Scientist: The target is an ASCH domain-containing protein from Nitrosomonas marina: MKPLFIPLNAWAYEQFEAGTKTDELRRYGPRWNEKTCIPGRPAILSRGYGTKNRMSGTISAFKKVHGSQLNSAYKEAVLRVYGTLDIDVAVISITDLEDIK

The starting binder is this nanobody: QVQLQESGGGLVQAGDSLRLSCAASGRTFRRYLFGWFRQAPGKEREFVAGISRSGRFIHYADFVKGRFTISRDNVKNTVYLQMNSLKPEDTAVYYCAAFRYVGEGWTESNVDYWGQGTQVTVSS

Folding the sequences together gives this model.
């Protein structure tokens, strides 16, 4: 199965690299759903769309969660990015992170 | 499973330098963050230094500042602790620790695998 490509802003990429982040939050939709984020599927985490800073990983879990039902930290992240909690959020859990050269 | 084996400990005099090594076997080394902890007789084990998967993020305990350097070699699957300007207070058993995740800190509760420890003794 082709890896799921997950482009990240610099902050999010660095949090995965530092070991402080395990979940990526996206707006639920055609790109981020149960059919794309299948547990066991390989993932490529990229700092933007370039090829210089990437990690491989494995999708370990997926949940569709309404923004109002998220924990406090995730609510703050969703509000910062999307400006509302009145959306469905793709909660994408990623394990086995490994730096790619 | 990951096995961690420390080496490089010994008896040295105050002011000397020593380099500890931690060899990892059994699993993909590049998936882990690593830390060094130490435990002096009669004291709790304490964090010394930590290094991220790529080596880009490094943390030191306050008492280490300027004297120790953590590094990793992803080809040799080895983590190092270069210890300079050693003091008698640095006398302890030093432990290598592997983490998949550090969360909000380099704590023992986050450690996935421990090494057996290597003794460092610094005499005046």
């Amino acid at each position: 199965m082709k890896p799921l490509f997950i482009p990240l802003n610099a902050w999010a990429y660095e949090q995965f690299e530092a070991g402080t982040k395990t979940d990526e939050l996206r707006r639920y939709g055609p790109r981020w759903n149960e059919k794309t984020c299948i547990p066991g599927r390989p993932a490529i985490l990229s700092r933007g769309y370039g090829t210089k800073n990437r990690m491989s990983g494995t999708i370990s879990a997926f949940k569709k969660v309404h923004g109002s039902q998220l924990n406090s930290a995730y609510k703050e992240a969703v509000l910062r990015v999307y400006g509302t909690l009145d959306i469905d959020v793709a909660v994408i859990s990623i394990t086995d992170l490994e730096d790619i050269k | 499973q990951v096995q961690l084996q420390e080496s490089g400990g010994g008896l040295v005099q105050a002011g000397d330098s020593l380099r500890l090594s931690c060899a990892a076997s059994g699993r993909t080394f590049r998936r882990y963050l690593f830390g060094w902890f130490r435990q002096a007789p009669g004291k709790e084990r304490e964090f010394v230094a930590g290094i991220s998967r790529s080596g880009r993020f490094i943390h030191y305990a306050d008492f280490v500042k300027g004297r120790f350097t953590i590094s990793r070699d992803n080809v040799k699957n080895t983590v190092y602790l270069q210890m300079n300007s050693l003091k008698p207070e640095d006398t302890a058993v030093y432990y290598c620790a592997a983490f998949r995740y550090v969360g909000e800190g380099w704590t023992e509760s986050n450690v996935d695998y421990w090494g057996q420890g290597t003794q460092v003794t610094v005499s005046s």

Where do they meet?

Colleague: All structures and binding effects here are model predictions, not experimental findings. Numbering runs sequentially along each chain, without an antibody scheme. The nanobody's CDR1 meets an acidic target loop, D96 to D99. CDR2 faces the helix bearing the target's E14, F16, E17 and A18, and CDR3 follows the next loop, from G19 to T22. The starting binder is our initial working design.

Scientist: Should R53K, in CDR2, go into affinity maturation?

Colleague: No, it is predicted to weaken binding, so we keep R53. That arginine hydrogen-bonds to the backbone of the target's F16 and rests against L97, whereas the lysine variant has no reliable placement. Positive charge alone seems insufficient; arginine's longer reach and flat tip may matter.

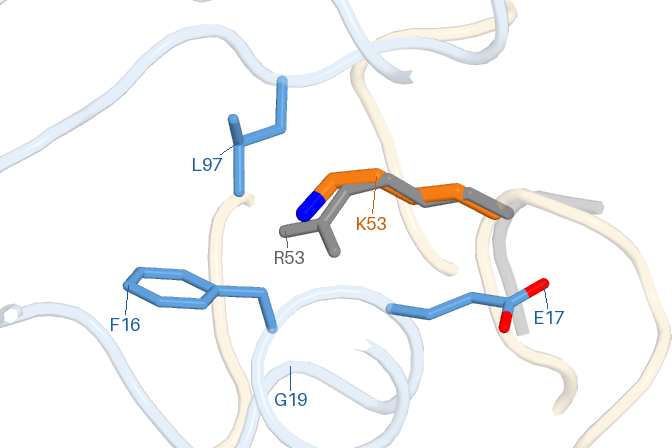
R53K near the target's F16 and L97, with the old side chain gray, the new one orange and target residues blue. These views use one predicted model apiece and draw its polar contacts as dashes; the text goes by what most predictions agree on, which may be fewer bonds.

Scientist: With R53Y and S54A in CDR2, would the binder hold on more firmly?

Colleague: Yes, far more firmly by prediction, and this becomes the working design. Y53 gives up the bond to F16 but lies against the target's E17, G19, M55 and L97. Position 54 trades a hydrogen bond to E17 for contact with D99, and the binder's R56 loses its salt bridge to E14. Broader packing may outweigh those losses, though neither mutation can be credited alone.

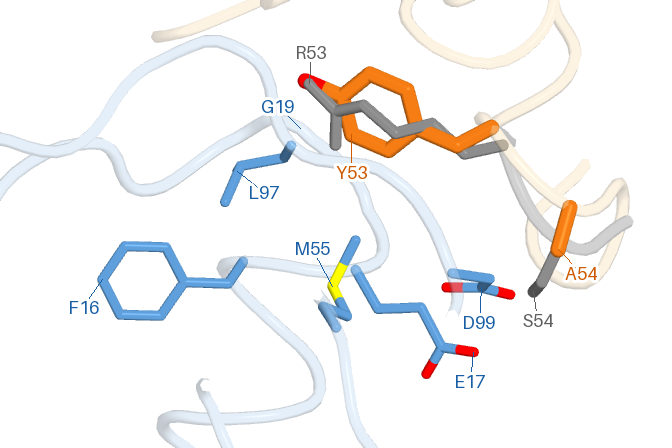
R53Y and S54A with the target's F16, E17, G19, M55, L97 and D99.

Scientist: I'm tempted to drop the variant with R31E and L33F in CDR1 and Y101H in CDR3. Would I miss a better binder?

Colleague: No, drop it; predicted binding falls steeply. In the working design, R31 forms a salt bridge with the target's E98 and touches D96, L33 sits on G19, and Y101 on T22. The variant finds no dependable fit. Glutamate facing an acidic loop probably causes repulsion, but the other mutations may contribute.

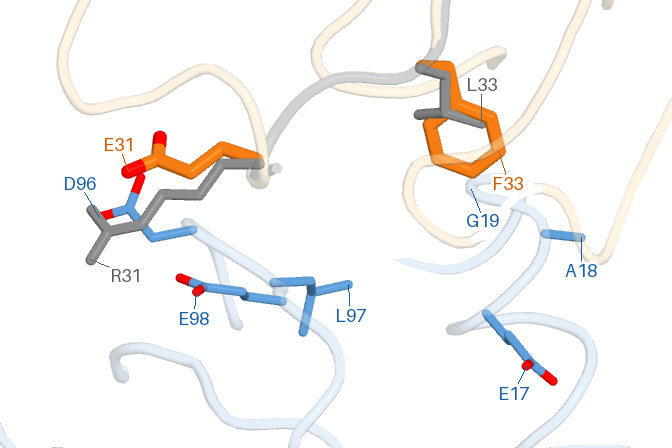
R31E and L33F, overlaid on the working design's pose, near the target's G19, D96 and E98.

Scientist: Does R56Y, in CDR2, reduce the hold on the target?

Colleague: Yes, the modelled hold is greatly reduced, so R56 stays. It pairs with the target's E17, and a neutral tyrosine cannot make that salt bridge. The new arrangement is uncertain, but the result suggests this position needs a positive charge.

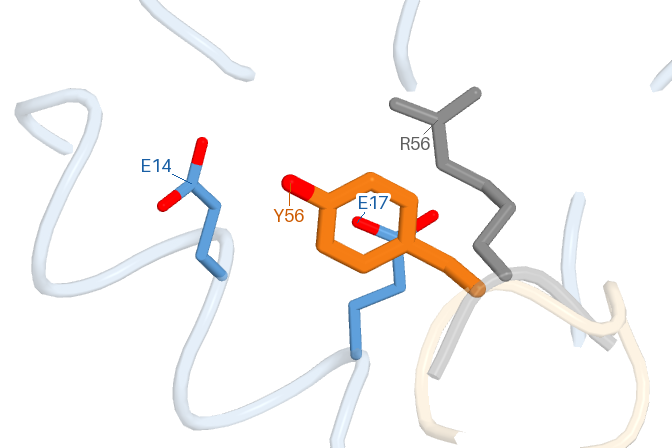
R56Y, overlaid on the working design's pose, beside the target's E14 and E17.

Scientist: I only have budget for improvements. Does S52V in CDR2 with G103T in CDR3 qualify?

Colleague: It doesn't; computed binding goes down, and we leave both out. V52 settles against the target's A18, which serine only grazed. T103 keeps the backbone hydrogen bond to G19 and adds contact with T20, while the binder's Y101 gains a bond to the D96 backbone. These added contacts don't explain the decline.

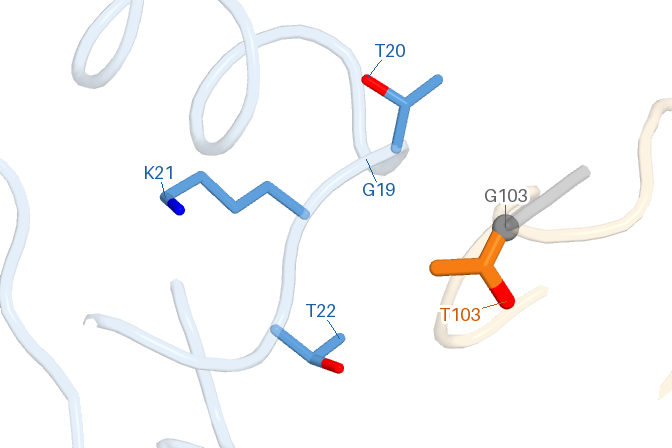
G103T beside the target's G19, T20, K21 and T22.

Scientist: Characterise the effect of R31N, F57L and R100Y, one in each CDR.

Colleague: Strongly unfavourable in the prediction, so none is kept. The mutations remove R31's salt bridge to the target's E98 and R100's to D96, along with the ring that covers E14, E17 and A18. No clear binding mode emerges. Losing two positive charges beside the acidic loop is a plausible cause, though F57L isn't separated from it.

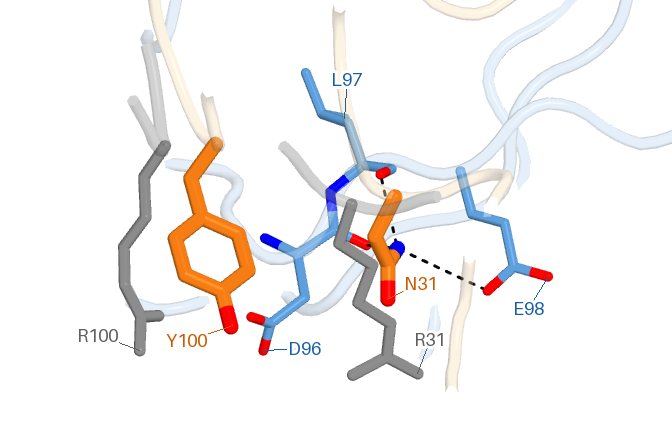
R31N and R100Y near the target's D96, L97 and E98.

Scientist: Is F57N alone worth taking into maturation?

Colleague: It's optional; predicted binding is about the same, and the working design keeps F57. Asparagine loses the contact with the target's E14 but hydrogen-bonds to E17 and still touches A18. The binder's S52 also engages E17 and A18. Meanwhile R56 loses its salt bridge to E17, and R30 loses both its bridge to E98 and its bond to the D99 backbone. Gains and losses appear to cancel.

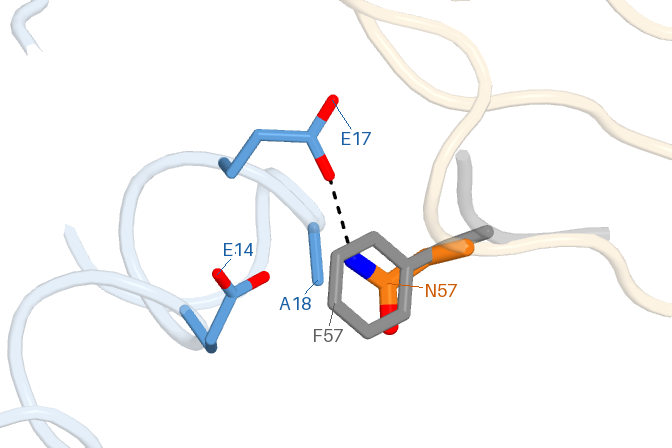
F57N with the target's E14, E17 and A18.

Scientist: Would L33F with A54T give a firmer grip?

Colleague: No, the expected grip is far weaker, and we discard the pair. L33 lies against the target's G19 and A54 against D99, but the variant can't be placed with any certainty. Both replacements are bulkier, so crowding at either spot could be responsible.

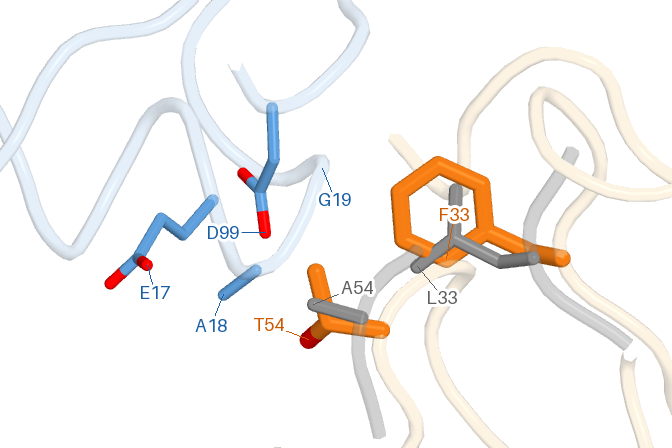
L33F and A54T near the target's E17, A18, G19 and D99.

Scientist: Would dropping L33F with Y101D cost me a better binder?

Colleague: No, predicted binding declines sharply, so let it go. Aspartate replaces the ring resting on the target's T22 and adds negative charge to a binder facing an acidic surface. Phenylalanine again replaces the leucine at G19. The resulting contacts are unresolved. L33F recurs in poorly faring variants, but always with other mutations, so it remains only a suspect.

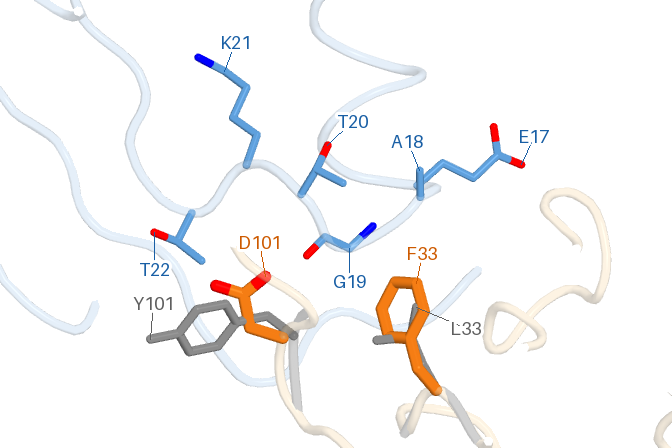
Y101D and L33F, overlaid on the working design's pose, near the target's G19, T20 and T22.

Scientist: Do Y53N and F57Y together loosen the hold?

Colleague: Yes, severely in the model, so the working design stands. Asparagine is probably too short to span the target's E17, G19, M55 and L97 as Y53 does. F57Y adds a hydroxyl to the ring over E14, E17 and A18. Without a trustworthy structure or separate mutations, I can't divide the blame.

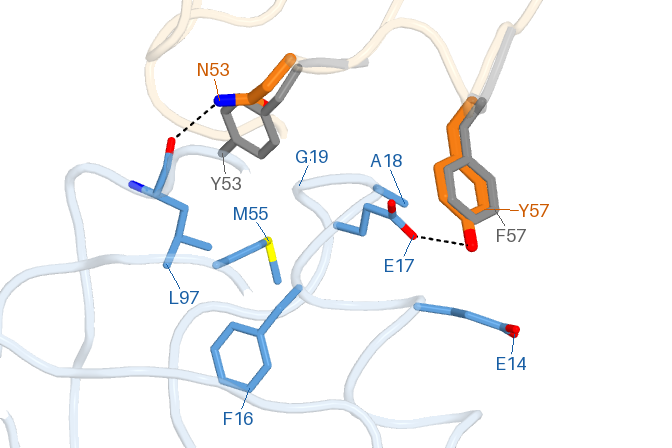
F57Y and Y53N with the target's E14, E17, A18, M55 and L97.

Scientist: Does S52N with R100S earn a place in my budget?

Colleague: It doesn't; predicted binding drops a long way. Serine at 100 cannot keep the salt bridge to the target's D96, and asparagine adds bulk where S52 just brushes E17 and A18. Either could explain why the variant has no settled position, so we retain both original residues.

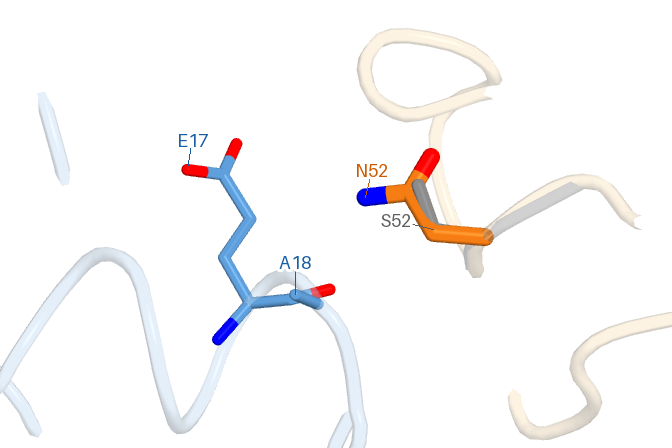
S52N, overlaid on the working design's pose, beside the target's E17 and A18.

Scientist: How would you characterise R56K?

Colleague: Favourable: predicted binding improves, and K56 joins the working design. Lysine preserves the salt bridge to the target's E17, consistent with the charge preference that tyrosine suggested. It also sits near the target's positively charged R47, which should be unhelpful, so the contacts don't show why it beats arginine.

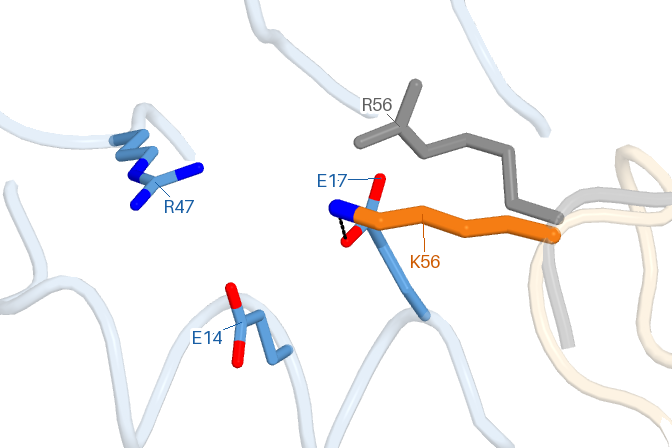
R56K with the target's E14, E17 and R47.

Scientist: Should F57Y with V102P, in CDR3, go forward for maturation?

Colleague: No, the pair is expected to undermine binding badly. V102 touches the target's G19 and T20 and makes a backbone hydrogen bond with G19. Proline lacks an amide hydrogen and restricts the backbone, so it could disrupt that pairing. This is inference, since the variant's placement is doubtful and the ring facing E17 changes too.

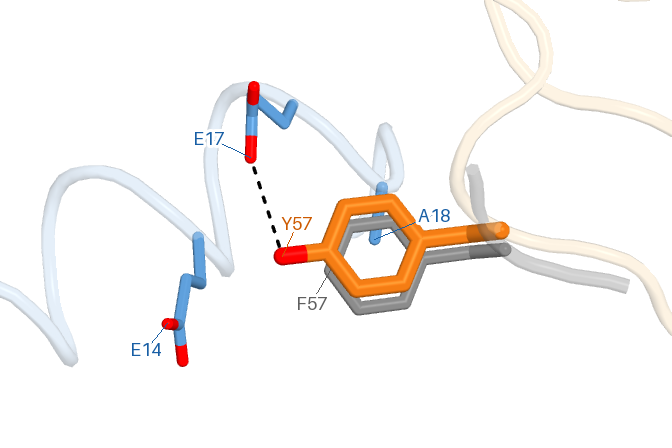
F57Y beside the target's E14, E17 and A18.

Scientist: Had Y53H been chosen, would the binder hold more firmly?

Colleague: No, much less firmly by prediction, so we stay with tyrosine. Histidine only skims the target's F16 and the residues Y53 lies against: E17, G19, M55 and L97. The binder's A54 also loses contact with D99. A smaller, more polar ring apparently cannot fill this space.

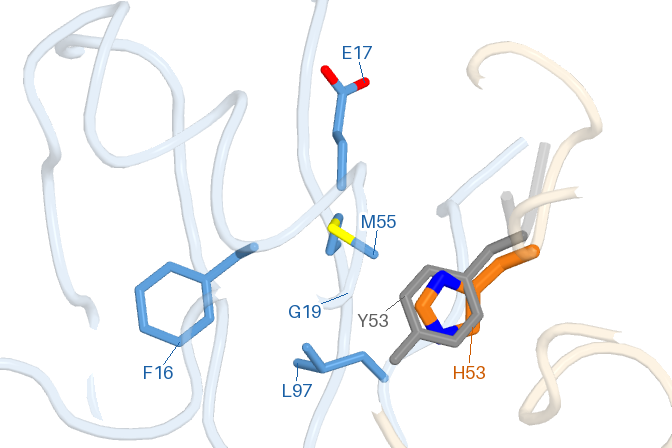
Y53H with the target's F16, E17, G19, M55 and L97.

Scientist: Can I drop the variant with Y53R, F57Y and CDR3's W106Y without missing anything?

Colleague: Keep it; it is predicted to bind better and becomes the working design. R53 recovers its hydrogen bond to the target's F16 backbone and touches L97. Y57 loses contact with E14 but hydrogen-bonds to E17 while lying against E17 and A18. Position 106 makes no lasting target contact either way. The hydrogen bonds may help, though no mutation is isolated. Tyrosine evidently can fit at 57, which shifts suspicion toward its earlier partners, Y53N and V102P.

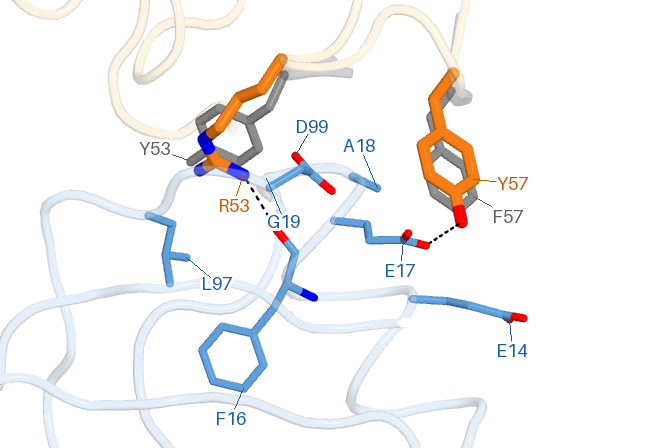
Y53R and F57Y with the target's F16, E17, A18 and L97.

Scientist: Do R30Y, R53D and A54G together reduce the hold?

Colleague: Yes, the computed hold is far weaker, and none is adopted. R30 forms a salt bridge with the target's E98 and bonds to the D99 backbone, R53 reaches F16 and L97, and A54 touches D99. The variant has no convincing fit, plausibly because it removes two arginines and adds an acid near an already acidic surface.

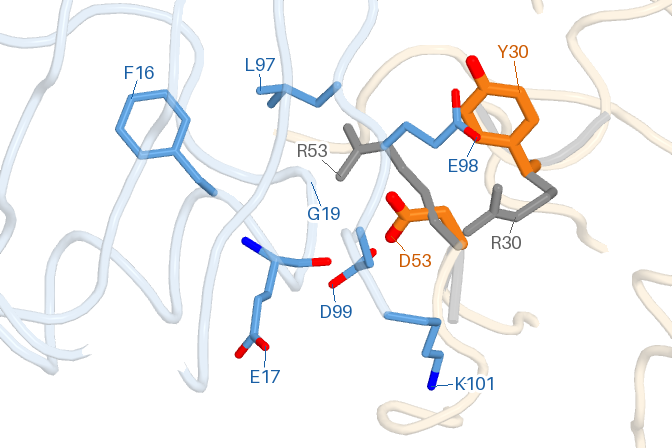
R53D and R30Y, overlaid on the working design's pose, near the target's F16, L97, E98 and D99.

Scientist: Which design is best overall?

Colleague: The one carrying S54A, R56K, F57Y and W106Y, with arginine restored at 53. It is predicted to bind far better than the start, with a confidently modelled interface. Its sequence is: QVQLQESGGGLVQAGDSLRLSCAASGRTFRRYLFGWFRQAPGKEREFVAGISRAGKYIHYADFVKGRFTISRDNVKNTVYLQMNSLKPEDTAVYYCAAFRYVGEGYTESNVDYWGQGTQVTVSS

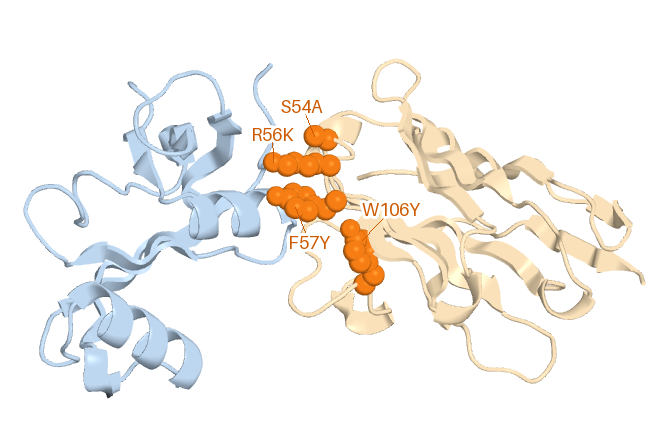
The final complex, with the target pale blue, the binder pale orange and side chains differing from the start as orange spheres.

Scientist: So what does this target want from a binder?

Colleague: The predictions favour positive charge facing its acids: binder arginines at 30 and 31 for E98, and a cation at 56, preferably lysine, for E17. R100 also looks worth keeping, although its bridge to D96 isn't among the final contacts. Position 53 suits a large side chain with a flat end, arginine or tyrosine, that reaches the target's L97. Alanine at 54 fits against D99. Position 57 is more tolerant, with tyrosine offering both packing and a hydrogen bond to E17. The binder's L33, V102 and G103 gather around the target's G19, the latter two through backbone hydrogen bonds, while Y101 rests on T22.

The clearest things to avoid are lysine or histidine at 53 and tyrosine at 56. On evidence from combined mutations only, the predictions also discourage new acidic residues at the interface, extra bulk at 33, 52 or 54, and proline at 102.